# Nanobody design against an actinomycete luciferase-like protein

The target is a luciferase-like domain-containing protein from Actinomycetes, and the sequence used may be just one domain of it.

Target sequence: MAHCRVPWQNQAPLGPVSACPLSGRRLLNGLRVFPHTESGTIPTWVGVGGSPESVVRTARHGFALMLAIIGGDVARFAPFSELFGRALAEFGQPVRPVGVHAPGHVAATDEQAWEEFLPHLEKTMRKVSAERGFRPPTRAELMRDVAPGGALHVGSPETVARKIADSLRTLGATRFDLKYGMAGMAHAHVL

Starting nanobody (VHH): QVQLQESGGGLVQAGGSLRLSCAASGRTLSIDAMGWFRQAPGKEREFVAAVRILLGDTYYADSVKGRFTISRDNAKNTVFLQMNSLKPEDTAVYYCAGWLDSSGGFRSGGADYWGKGTQVTVSS

The site is largely helical, with hydrophobic side chains lying among charged ones. From the binder's CDR1, Leu29 rests on target Leu83 and Ala87, Ser30 on Glu53, and Asp32 on Pro52. From CDR2, Leu54 and Leu55 meet around target Phe80, and Asp57 pairs with Arg76. Numbering is sequential along each chain and follows no antibody scheme.

All structures and binding outcomes here are computed, and none is measured in the lab. Each variant is built on the best design so far, called the reference, and compared with it.

## 1. p.Asp57Gln

Binder Asp57, in CDR2, forms a salt bridge with target Arg76. With p.Asp57Gln, predicted binding drops sharply, and the reference stays.

The variant has no reliable pose. Glutamine is longer and neutral, so it may give up the charge pairing without supplying anything in return.

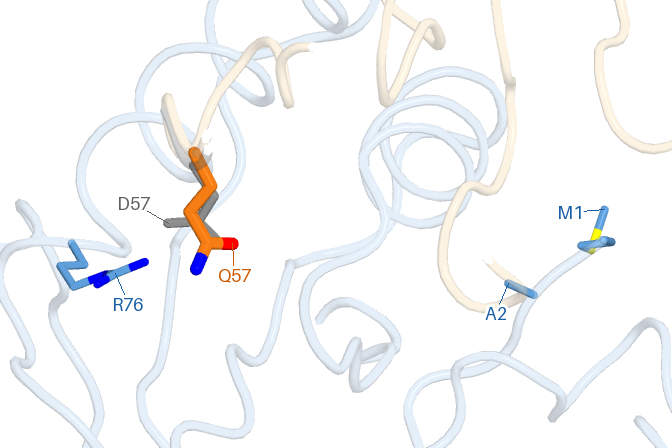
Close-up of p.Asp57Gln with target Met1, Ala2 and Arg76, showing the old side chain in gray, the new one in orange and target residues in blue. Dashes in these pictures mark polar contacts in a single prediction; only those that persist from model to model count as bonds in the text.

## 2. p.Arg27Phe

Binder Arg27, in CDR1, sits close to the like charge of target Arg60. p.Arg27Phe is predicted to strengthen binding, and the variant becomes the reference.

The pose shifts, Phe27 packs against target Val56 and Phe91, and binder Leu29 picks up target Glu90. The change probably both relieves repulsion and covers a hydrophobic patch.

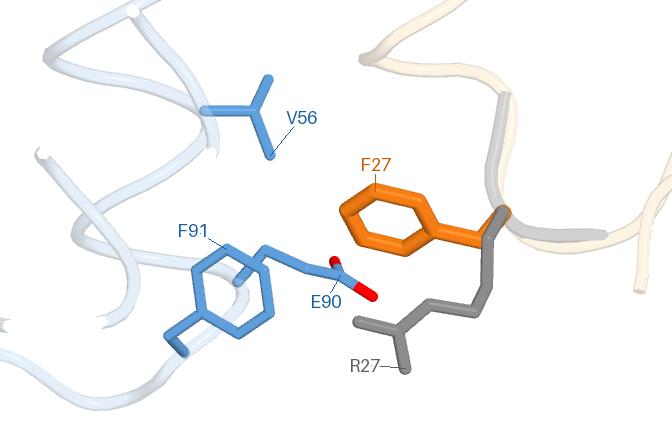
Close-up of p.Arg27Phe with target Val56, Glu90 and Phe91, the old binder laid onto the new pose.

## 3. p.Phe27Tyr

Binder Phe27 lies against target Val56 and Phe91. When p.Phe27Tyr is applied, contact with the target should weaken greatly, so Phe27 is kept.

No dependable pose emerges. Tyrosine adds only a hydroxyl, which suggests that this spot lacks either room or a hydrogen-bond partner for it.

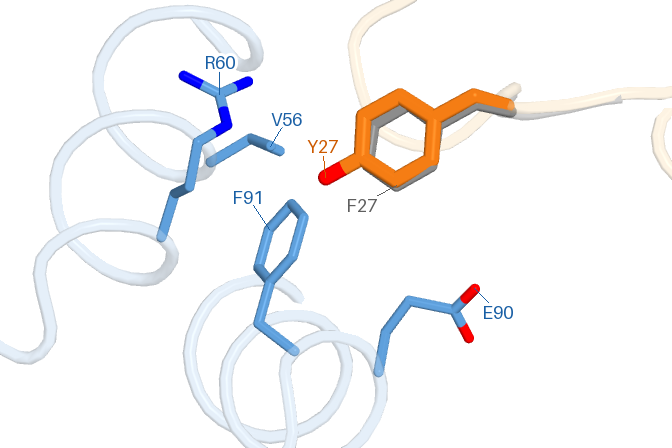
Close-up of p.Phe27Tyr with target Val56, Arg60, Glu90 and Phe91, the variant laid onto the earlier design's pose.

## 4. p.Leu55Trp

Binder Leu55, in CDR2, touches target Arg76 and Phe80. The p.Leu55Trp change seems to help predicted binding and is carried forward.

In a shifted pose, Trp55 keeps both partners, reaches target Gly50 and Phe77, and makes a backbone hydrogen bond to Arg76. The broad indole likely fills space beside the target's aromatic rings that leucine leaves open.

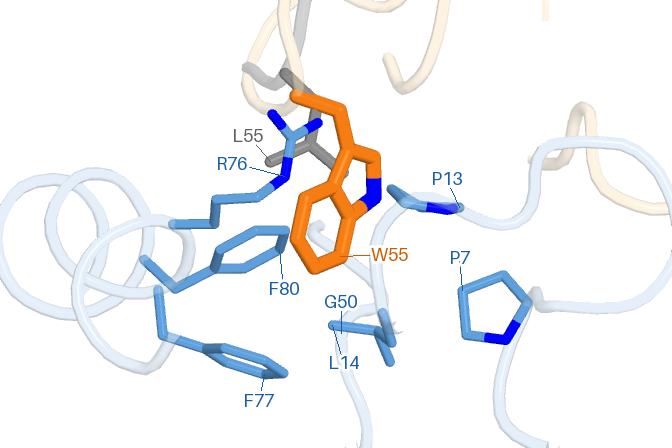
Close-up of p.Leu55Trp with target residues including Gly50, Arg76, Phe77 and Phe80.

## 5. p.Ser30Ala

Binder Ser30, in CDR1, rests on target Glu53. Under evaluation is p.Ser30Ala, and the result is a much looser predicted binder than the reference, which stands.

The pose moves, and Ala30 meets target Val56 instead. A small nonpolar side chain may suit the edge of a glutamate less well than serine does, but the contacts do not explain so large a loss.

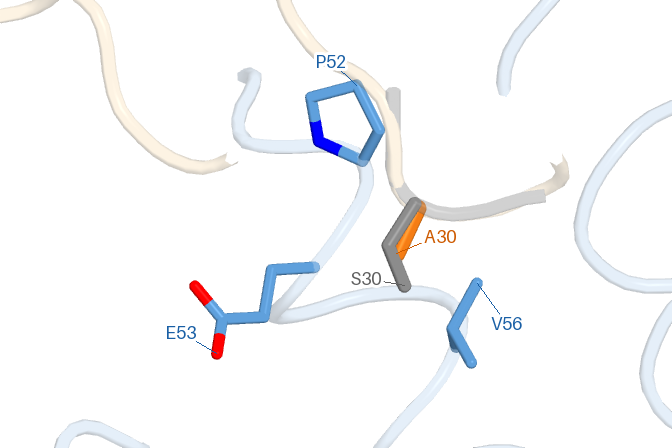
Close-up of p.Ser30Ala with target Pro52, Glu53 and Val56.

## 6. p.Gly109Ser

Binder Gly109, in CDR3, has no consistent contact with the target. With p.Gly109Ser, predicted binding stays about level, and the change is not adopted.

Although the pose shifts, Ser109 finds no lasting partner either, as expected for a position away from the interface.

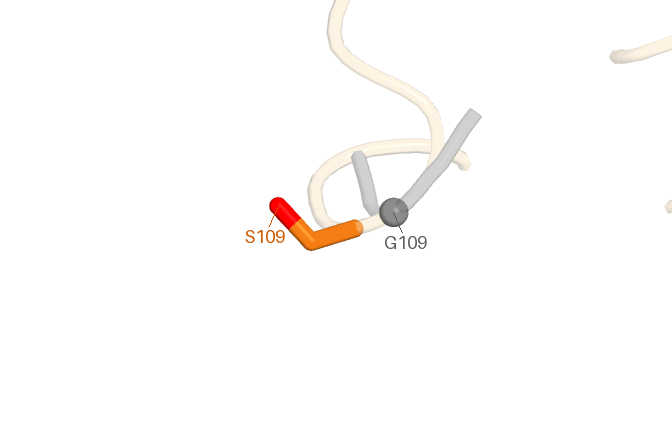
Close-up of p.Gly109Ser, with no target residue near enough to draw.

## 7. p.Ser30Trp

The reference still has binder Ser30 against target Glu53. p.Ser30Trp greatly weakens predicted binding, so serine remains.

The variant cannot be placed with confidence. An indole is probably too bulky where CDR1 runs this close to the target helix.

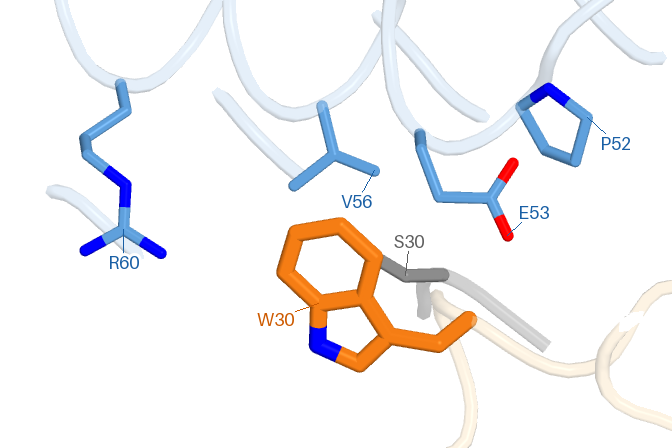
Close-up of p.Ser30Trp with target Pro52, Glu53, Val56 and Arg60.

## 8. p.Leu54Tyr/p.Leu100Lys

Binder Leu54, in CDR2, sits on target Pro52, Pro79, Phe80 and Leu83, while Leu100, in CDR3, has no regular partner. When p.Leu54Tyr/p.Leu100Lys is applied, contact with the target should strengthen, and both changes enter the reference.

Tyr54 keeps leucine's partners, and Lys100 grazes target Glu53. The pose shifts, and binder Leu29 loses its packing on Glu90, as does Ser30 on Glu53. The ring may cover the hydrophobic patch more fully, and lysine may add a weak attraction to the glutamate. Neither change is tested alone, so the credit cannot be divided.

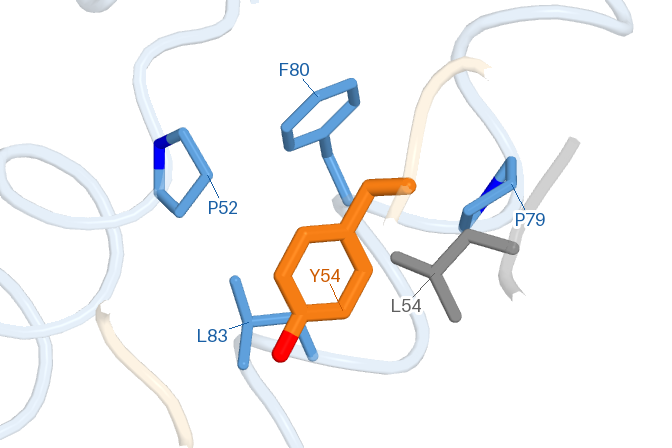
Close-up of p.Leu54Tyr with target Pro52, Pro79, Phe80 and Leu83.

## 9. p.Tyr54Glu

Binder Tyr54 covers target Pro52, Pro79, Phe80 and Leu83. The p.Tyr54Glu change seems to hurt predicted binding severely and is dropped.

No credible pose is found. Burying a carboxylate among these nonpolar residues would strip it of water with no opposite charge to compensate.

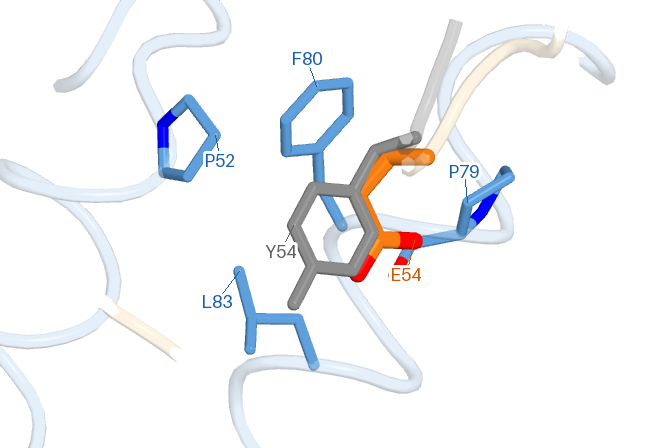
Close-up of p.Tyr54Glu with target Pro52, Pro79, Phe80 and Leu83, the variant laid onto the earlier design's pose.

## 10. p.Ser30Gly

Binder Ser30 now only brushes target Pro52, Glu53 and Val56. The variant with p.Ser30Gly is predicted to bind about as tightly as the reference, which is retained.

Gly30 makes the same light contacts in a shifted pose, so the serine hydroxyl appears dispensable here. Why glycine is tolerated when alanine is not is unclear; backbone flexibility may matter, as may the different references they are tested in.

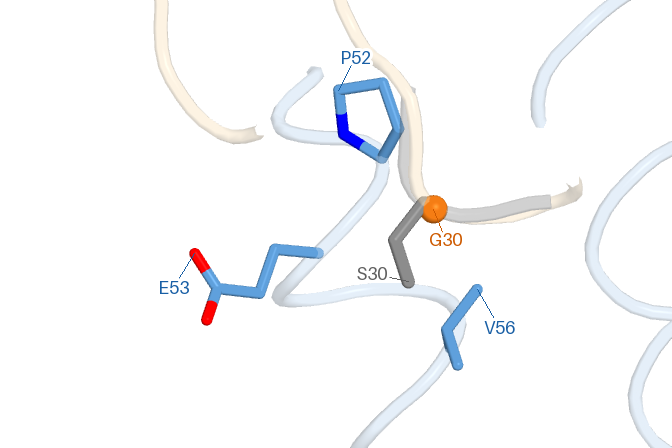
Close-up of p.Ser30Gly with target Pro52, Glu53 and Val56.

## 11. p.Ile31Met

Binder Ile31, in CDR1, makes only glancing contact with target Pro52. With p.Ile31Met, predicted binding holds roughly steady, and isoleucine stays.

The pose moves, but Met31 is just as marginal against Pro52. Exchanging hydrophobic side chains probably matters little this far out on the rim.

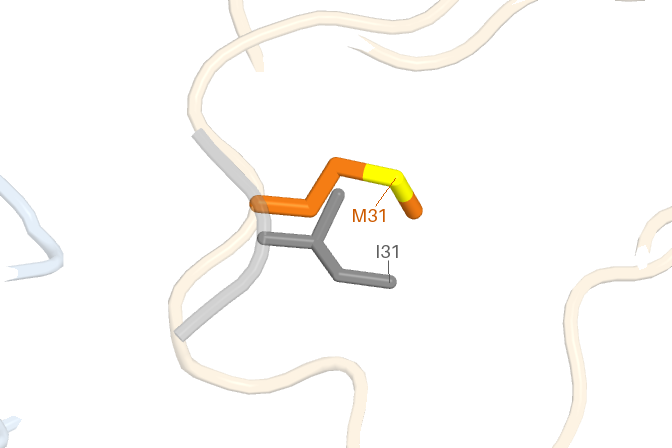
Close-up of p.Ile31Met, with no target residue close enough to be shown.

## 12. p.Tyr54Lys

Binder Tyr54 still occupies the patch of target Pro52, Pro79, Phe80 and Leu83. p.Tyr54Lys is predicted to weaken binding greatly, leaving the reference in place.

The variant settles into no reliable pose. Together with the glutamate result, this suggests that the patch rejects charge of either sign.

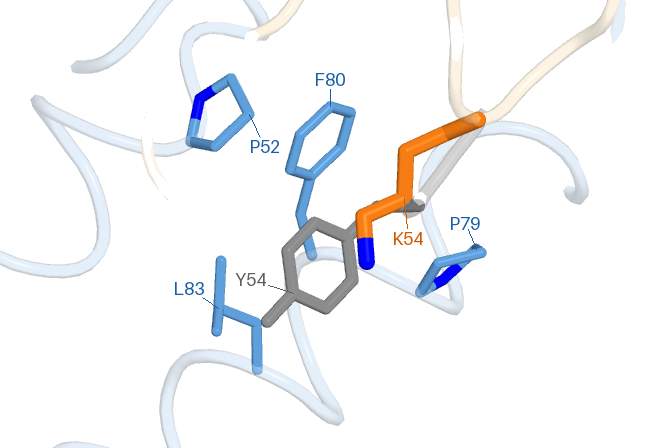
Close-up of p.Tyr54Lys with target Pro52, Pro79, Phe80 and Leu83.

## 13. p.Leu29Phe/p.Trp55Ile

Binder Leu29 lies along target Leu83, Arg86 and Ala87, and Trp55 against Gly50, Arg76, Phe77 and Phe80. When p.Leu29Phe/p.Trp55Ile is applied, contact with the target should weaken, and neither change is kept.

Phe29 adds target Glu90 to leucine's partners, whereas Ile55 holds only Phe80. As the pose shifts, binder Ser30 regains Glu53, and Phe27 loses a contact it has acquired with Glu90. Losing the indole is a plausible cause, given the gain from p.Leu55Trp, but Phe29 may also contribute.

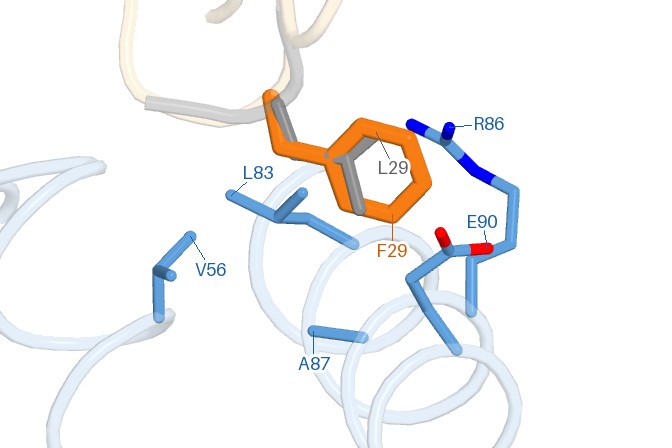
Close-up of p.Leu29Phe with target Val56, Leu83, Arg86, Ala87 and Glu90.

## 14. p.Asp57Tyr

Binder Asp57 retains its salt bridge to target Arg76. The p.Asp57Tyr change seems to do little to predicted binding, and aspartate is kept.

In a shifted pose, Tyr57 packs against Arg76 and against Val6, Asn10 and Gln11 near the target's N terminus. This packing may offset the lost charge pair in a way that glutamine cannot, although glutamine is tested in an earlier reference.

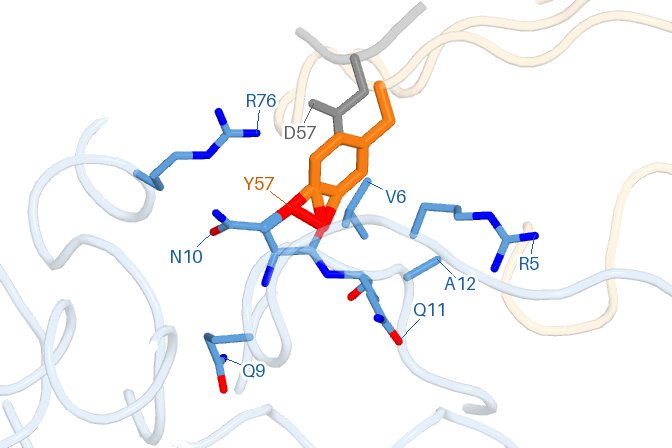
Close-up of p.Asp57Tyr with target residues including Val6, Asn10, Gln11 and Arg76.

## 15. p.Tyr54Val

Binder Tyr54 spans target Pro52, Pro79, Phe80 and Leu83. The variant carrying p.Tyr54Val is a looser predicted binder than the reference and is set aside.

The pose shifts, and binder Leu29 regains target Glu90. Val54 keeps the prolines and Phe80 but misses Leu83. The loss is milder than with either charged residue, suggesting that valine has suitable chemistry but too little reach.

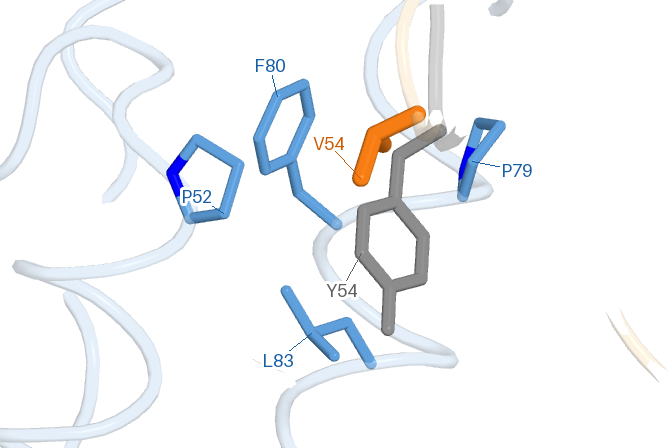
Close-up of p.Tyr54Val with target Pro52, Pro79, Phe80 and Leu83.

## The resulting design

The best design overall is variant 8, carrying p.Arg27Phe/p.Leu54Tyr/p.Leu55Trp/p.Leu100Lys. It is predicted to bind far better than the starting nanobody, and its interface is modelled with confidence.

Final sequence: QVQLQESGGGLVQAGGSLRLSCAASGFTLSIDAMGWFRQAPGKEREFVAAVRIYWGDTYYADSVKGRFTISRDNAKNTVFLQMNSLKPEDTAVYYCAGWKDSSGGFRSGGADYWGKGTQVTVSS

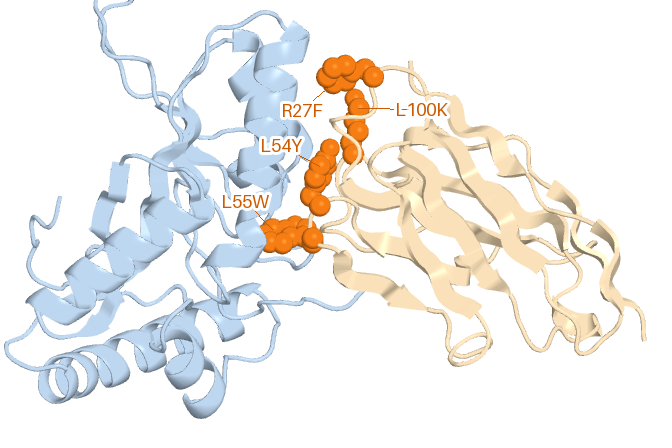
The whole final complex, with the target in pale blue, the binder in pale orange and the side chains that differ from the start as orange spheres.

## What this target wants from a binder

The predictions favor an interface carried by large hydrophobic and aromatic side chains in CDR1 and CDR2. In CDR1, binder position 27 does best with phenylalanine against target Val56, Glu90 and Phe91. Leu29 lies along target Leu83, Arg86 and Ala87, and Asp32, never varied, rests on Pro52.

In CDR2, position 54 favors an uncharged side chain long enough to span target Pro52, Pro79, Phe80 and Leu83, such as tyrosine or leucine. Position 55 favors tryptophan against Gly50, Arg76, Phe77 and Phe80. Position 57 can engage Arg76 through an aspartate salt bridge or, about equally well, through tyrosine packing.

The predictions disfavor arginine or tyrosine at binder position 27, charge or a short side chain at 54, and glutamine at 57. Position 30 is safest as serine or glycine, since both alanine and tryptophan fare very poorly. The changes tried at 31 and 109 make little difference, and Lys100 is supported only in combination with Tyr54.